A nanobody against an HTH LytTR-type domain-containing protein

The binder covers a patch of β-strands, with neighboring loops and helices, on an HTH LytTR-type domain-containing protein from Alicyclobacillaceae. Every structure and binding effect described here is a computational prediction, not a measurement.

Target sequence, possibly one domain of the protein: MKQFINVKTMDGELKRTEIRRGVGFRLTTKEMILLREDVSYHIYLDDILGVISREEDETGIYQEKVGDTKVAHHFGASSYKIVATKLRMYNRSGMVERGSSTLFTQLSAGFSKQLLELLNA

Starting nanobody: QVQLQESGGGLVQAGGSLRVSCAASGRLDDKTVMAWFRQAPGKEREFLAAMKRRGNTKYGDSVRGRFTISRDYAKNSVDLQLDGLRPEDTAVYYCAAFYFYGGDRDDDYELYWGQGTQVTVSS

Here is the predicted structure of the unmutated complex.
């Protein structure tokens, strides 16, 4: 079984870590991080414009989109559309930064509550 | 329930300026983020500027120093001043409103888009 990619950078103080079905989530006082086997997606909280709940298809599986890229996500809890002004993607070769991005993901109740608290601080 | 109407687009020479405006028809509170995006044909929608909660501003890297966002609470509008325009700024400019709400009431999350206004910059 492959491990998550090593996180090369993480700003702020870690507040929450969740791992489900090969998908990792970290939340710090400054950023949200999604972890896959070969890539990590980093969004500074200051770069989040909106967090919008969504009705989803009855399939029970969301595909995350980062720009025109689809990213699978885990089940459980409400679905969210996260509108960000900047997204940093790290792999073993380096970092690619993208501008305006929309992330569709399911977040656990604990994660989403803590995210919203940090965004309101 | 909020409707957004952009105005002020048009044709301008390179190096020129335009002011685009986004008027909201519904009531917006201090938890609403107003933002400007643009989209050129065949390209992804690009973030330009936002007036975040409590008046904080944020700009996209490509337009920092050239574009200025401002809010007119009396007119319930958010304007974007476009200075130093270049042909590559040619696009449809969209206004968006994001309801950003913390706490336990997540049934009020909403996203509104305007219809867009065309900005064309000639060389």
């Amino acid at each position: 079984m492959k491990q998550f990619i090593n996180v090369k950078t993480m700003d702020g103080e870690l507040k929450r870590t969740e791992i489900r079905r090969g998908v990792g989530f970290r939340l710090t006082t400054k950023e949200m991080i999604l972890l896959r086997e070969d890539v990590s997606y980093h969004i500074y909280l200051d770069d989040i414009l909106g967090v919008i709940s969504r009705e989803e298809d009855e399939t029970g599986i969301y595909q995350e989109k980062v720009g025109d890229t689809k990213v699978a996500h885990h089940f459980g809890a409400s679905s969210y559309k996260i509108v960000a002004t900047k997204l940093r993607m790290y792999n073993r070769s380096g970092m690619v930064e993208r501008g305006s991005s929309t992330l569709f993901t399911q977040l656990s109740a604990g994660f989403s509550k803590q995210l919203l608290e940090l965004l309101n601080a | 329930q909020v409707q957004l109407q952009e105005s002020g687009g048009g044709l301008v020479q390179a190096g020129g300026s335009l002011r685009v405006s986004c008027a909201a028809s519904g009531r917006l509170d201090d938890k609403t983020v107003m933002a400007w995006f643009r989209q050129a044909p065949g390209k992804e929608r690009e973030f330009l500027a936002a007036m975040k909660r409590r008046g904080n501003t944020k700009y996209g890297d490509s337009v920092r120093g050239r574009f200025t966002i401002s809010r007119d609470y009396a007119k319930n509008s958010v304007d974007l001043q476009l200075d130093g325009l270049r042909p590559e700024d040619t696009a449809v400019y969209y206004c968006a409103a994001f309801y950003f709400y913390g706490g336990d009431r997540d049934d009020d999350y909403e996203l509104y888009w305007g219809q867009g206004t065309q900005v064309t910059v000639s060389s």

Numbering runs sequentially along each chain, without an antibody scheme. Target residues are marked as such; all others are the binder's. At the start, CDR3 lies against target G50, I52, S53, V83 and L119, while CDR2 and the framework supply salt bridges.

Trial 1 is F98L+Y101I, in CDR3. F98 packs against target G50, I52 and V83, and Y101 grazes target L116 and N120. The pair likely makes the binder tighter than the starting design. The binder shifts, placing L98 against target L49 and V83 and I101 against target L116. Smaller aliphatic side chains may fit these hydrophobic spots better, though neither can be credited alone. Both are carried forward.

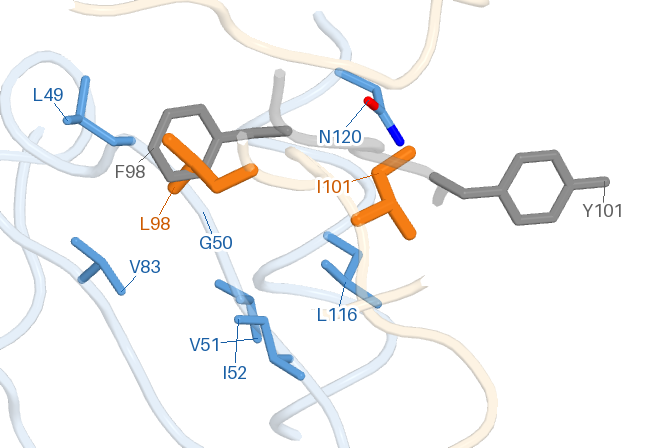
F98L+Y101I near target L49, V83 and L116, with old side chains gray, new ones orange and target residues blue. Only one of the repeated predictions is pictured each time, with dashes for its possible hydrogen bonds; the text goes by what most predictions agree on, which may be fewer bonds.

Trial 2 is Y99G+L111M, in CDR3. Y99 brushes target G50, V51 and I52, and L111 just reaches target E64. The modeled complex suggests that binding stays about level with the best design so far. G99 has no steady contact, and M111 only skims target I52, D68 and V83. Little seems lost or gained, and neither is kept.

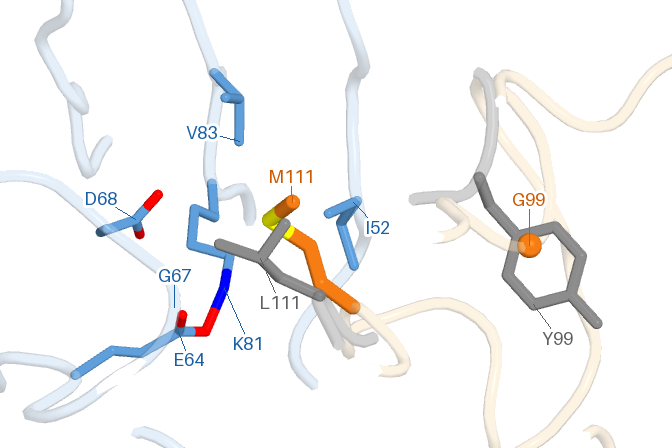
Y99G+L111M near target I52, E64, D68 and V83.

Trial 3 is F100I+G103P, in CDR3. F100 rests on target L119, while G103 has no lasting contact. Carrying these, the binder is predicted to bind like the best design so far. I100 rests on target G50 instead and P103 finds no partner, perhaps an even trade. The pair is set aside.

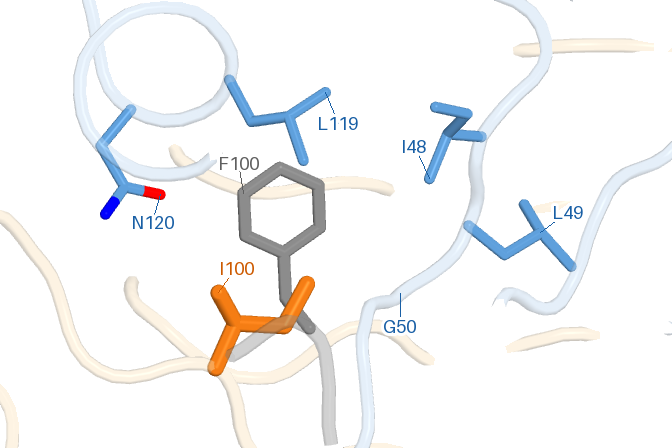
F100I near target L49, G50 and L119.

Trial 4 is R53L+R105S. R53, in CDR2, hydrogen-bonds to target N120, and R105, in CDR3, grazes target S53. The pair likely makes the binder far looser than the best design so far. No reliable binding arrangement emerges. Leucine's side chain cannot hydrogen-bond, a plausible cost, but two positive charges also vanish. Both arginines stay.

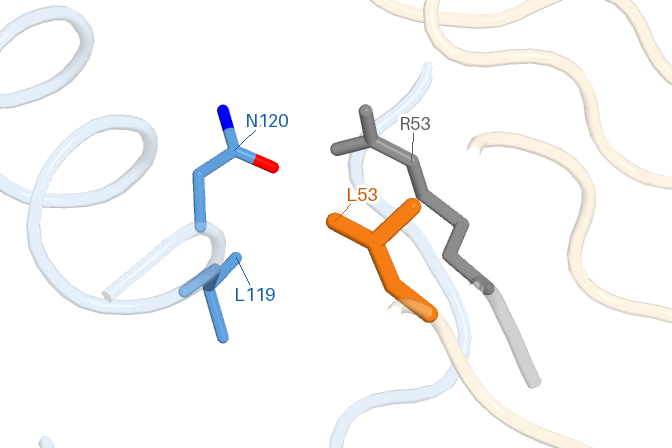
R53L near target L119 and N120.

Trial 5 is K58I+I101V. K58, in CDR2, forms salt bridges with target D46 and D47, and I101 lies against target L116. The model suggests looser binding than in the best design so far. I58 only brushes target D46, L49 and T85, and V101 target V51 and S53. Added packing by F100 apparently cannot offset the lost charge pairing and the shorter side chain at 101. Neither is kept.

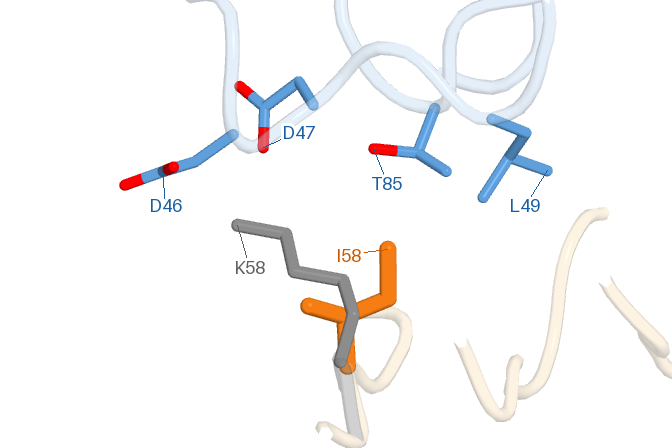
K58I near target D46, D47, L49 and T85.

Trial 6 is R53D+R105H, replacing the arginine bonded to target N120 and the one grazing target S53. With these, the binder is expected to bind far worse than the best design so far. Again it cannot be placed with confidence. Different replacements faring alike suggests that at least one arginine matters, without showing which. The pair is dropped.

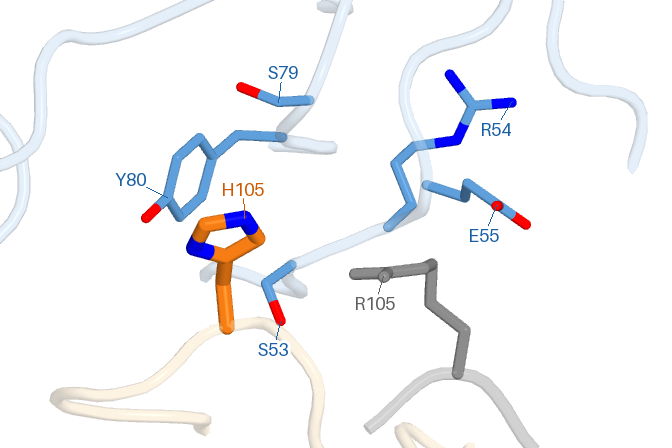
R105H near target S53, E55 and Y80, with the variant laid onto the earlier design's pose.

Trial 7 is D29P+F100I. D29, in CDR1, makes no steady contact, and F100 sits on target L119. The pair likely leaves the binder looser than the best design so far. P29 makes no steady contact either, I100 merely skims target L49, G50, V51 and L116, and framework W113 leaves target V66. Since F100I was tolerated in trial 3, proline may be distorting CDR1, though the contacts cannot show this. Neither is kept.

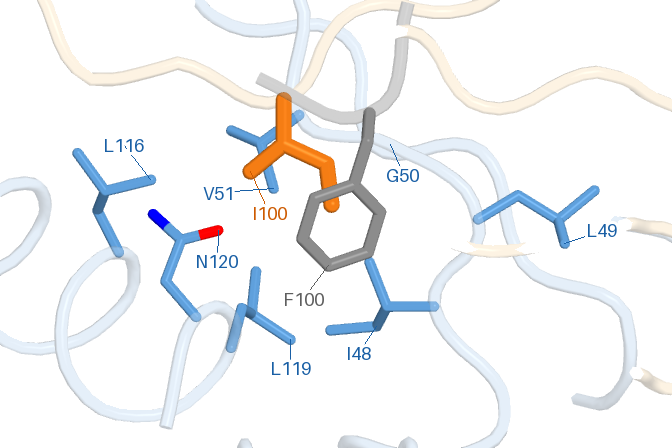
F100I near target L49, G50, V51 and L116.

Trial 8 is R53T+G102F. R53 bonds to target N120, while G102, in CDR3, has no regular partner. The modeled complex suggests weaker binding than in the best design so far. F102 packs against target L116 and N120, but T53 loses steady contact. With R105 intact this time, the result points toward R53's long polar reach, although removing the glycine could also hurt. The pair is dropped.

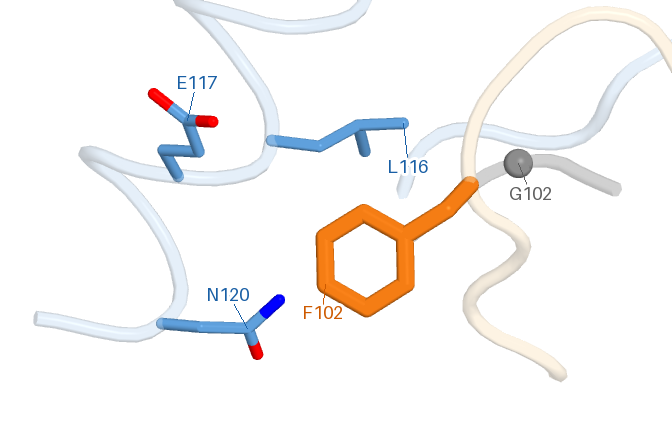
G102F near target L116, E117 and N120, with the old binder laid onto the new pose.

Trial 9 is V33K+A50I. V33 in CDR1 and A50 in CDR2 both lightly touch target L49. Carrying these, the binder is predicted to bind far worse than the best design so far. No dependable complex forms in the model. A charge beside the leucine, added bulk, or both may spoil the fit. Neither is kept.

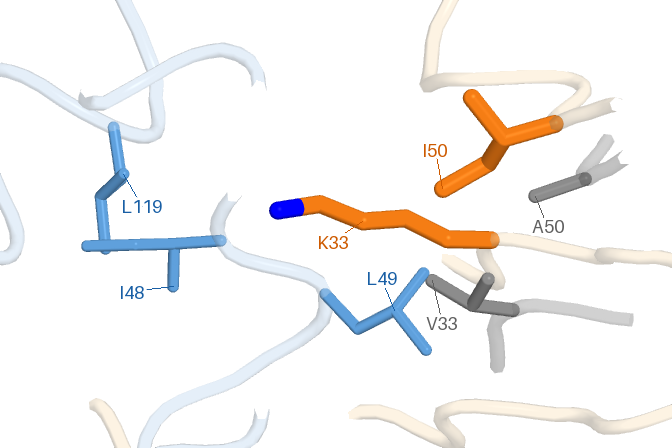
V33K+A50I near target I48, L49 and L119.

Trial 10 is L111D, replacing a leucine that just reaches target E64. It likely makes the binder tighter than the best design so far. D111 forms a salt bridge with target K81 and packs against target I52, while Y99 gains a backbone hydrogen bond with target V51. This lone change probably works by giving the lysine an opposite charge, which neither leucine nor methionine offers. It is carried forward.

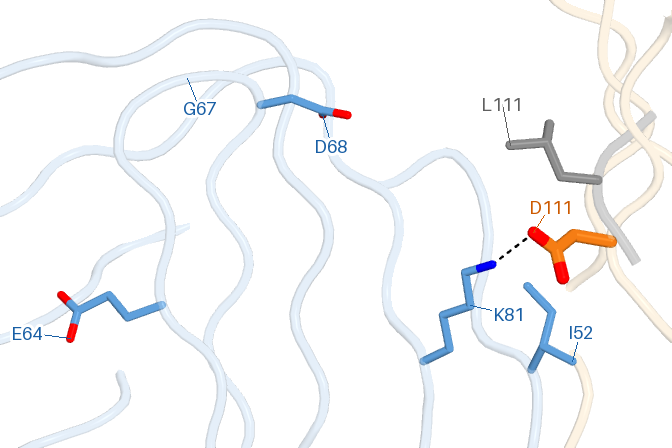
L111D near target I52, E64 and K81.

Trial 11 is Y109E+D111R, in CDR3. Y109 grazes target I52, and D111 packs there while pairing with target K81. The model suggests much looser binding than in the best design so far. The binder's position becomes uncertain. Arginine would turn attraction to target K81 into repulsion, though Y109E may share the blame. The pair is dropped.

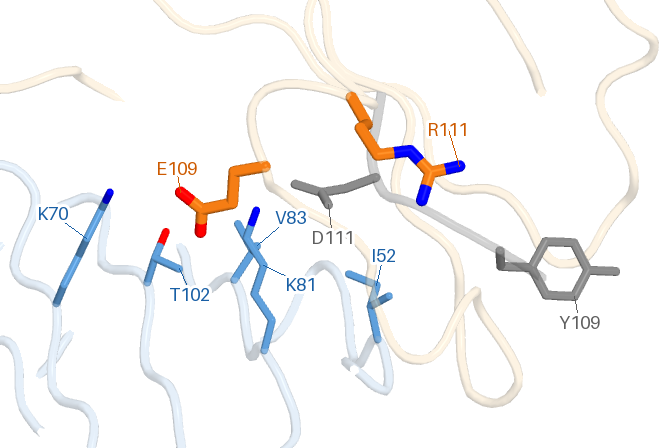
Y109E+D111R near target I52 and K81, with the variant laid onto the earlier design's pose.

Trial 12 is V33I+G103P. V33 now packs against target L49, and G103 brushes target Y80. With these, the binder is predicted to bind better than the best design so far. I33 keeps the contact with target L49, P103 settles on target S53 and Y80, and the backbones of I101 and G102 hydrogen-bond to target S53. Proline may brace the loop, but it brought no gain in trial 3, so V33I or the altered surroundings may matter. Both are carried forward.

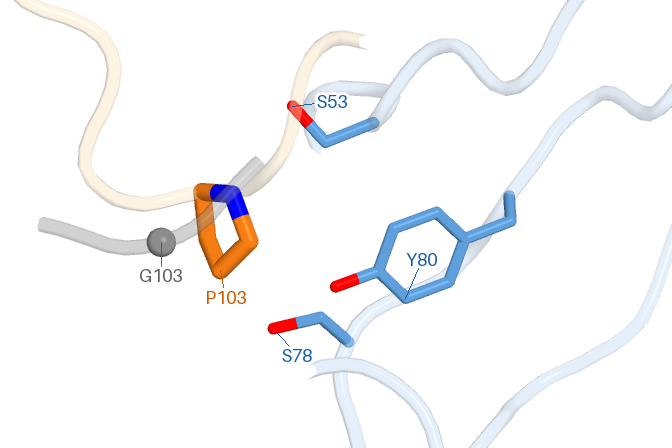
G103P near target S53, S78 and Y80, with the old binder laid onto the new pose.

Trial 13 is F100I+I101E. F100 spans target I48 through V51, L119 and N120, and I101 bonds backbone to backbone with target V51 and S53. The pair likely makes the binder tighter than the best design so far. I100 packs against target L49, G50 and L119. E101 keeps the bond to target V51, lies against target I52 and hydrogen-bonds with target S53 and N120. Framework E44 and R45 gain bonds to the backbone of target G99 and S100, while the salt bridges to target D46 disappear. As F100I accompanied no earlier gain, glutamate's polar network is the likelier cause, though it is not isolated. Both are carried forward.

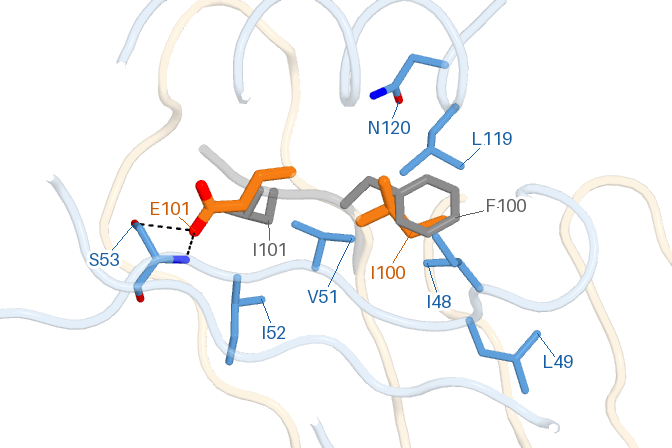
F100I+I101E near target L49, V51, I52, S53, L119 and N120.

Trial 14 is E101N+P103N. E101 engages target V51, I52, S53 and N120, and P103 now rests on target L116 and E117. The modeled complex suggests looser binding than in the best design so far. N101 retains only the backbone bond to target V51, N103 has no stable contact, and D104 loses its salt bridge with target K113. Shorter reach at 101 and a floppier loop could each contribute. Neither is kept.

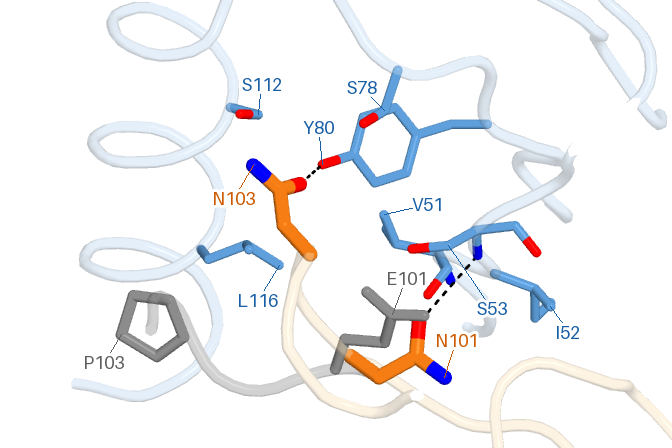
E101N+P103N near target V51, I52, S53 and L116.

Trial 15 is K52I+G102I. K52, in CDR2, grazes target D46 and L49, and G102 grazes target L116 and N120. Carrying these, the binder is expected to bind like the best design so far. I52 and I102 only skim target L49 and N120, respectively, so both positions seem peripheral here. The pair is set aside.

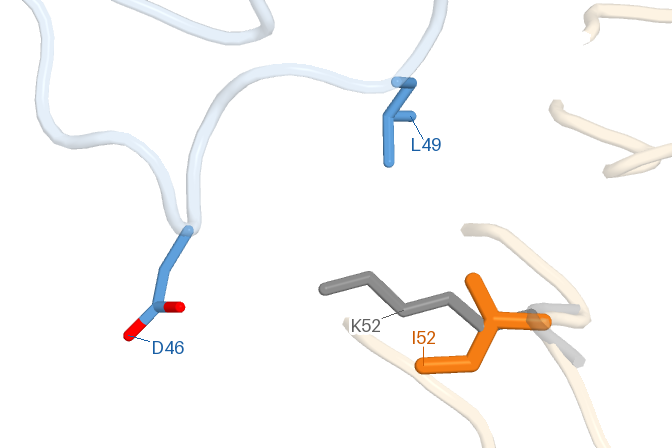
K52I near target D46 and L49.

The best design overall comes from trial 13. It carries V33I+F98L+F100I+Y101E+G103P+L111D and is predicted to bind far better than the start, with a confidently modeled interface.

Final nanobody: QVQLQESGGGLVQAGGSLRVSCAASGRLDDKTIMAWFRQAPGKEREFLAAMKRRGNTKYGDSVRGRFTISRDYAKNSVDLQLDGLRPEDTAVYYCAALYIEGPDRDDDYEDYWGQGTQVTVSS

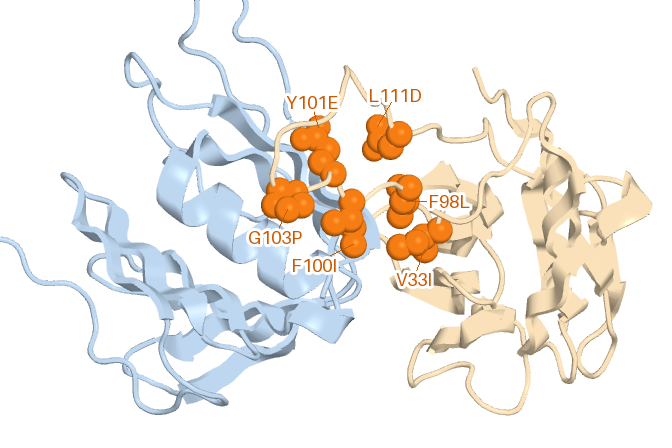
The whole final complex, with the target pale blue, the binder pale orange and side chains that differ from the start as orange spheres.

For this target, the predictions favor a hydrophobic center: aliphatic I33, L98 and I100, with F47 and small A50, gathered around target L49 and extending to target V83 and L119. Beside it, the backbones of residues 99 and 101 pair with target V51. Glutamate at 101 reaches target S53, and proline at 103 rests on the helix bearing target L116, though both arrived with other changes.

Around that center, the predictions favor matched polar partners. The clearest is aspartate at 111 for target K81. Others are K58 for target D47, R53 for target N120 and the untested framework pairs, E44 with target R98 and D61 with target K86. They disfavor positive charge at 111, charge or extra bulk in the 33 and 50 pair, and replacing R53 or K58, although each of these cautions rests on paired changes.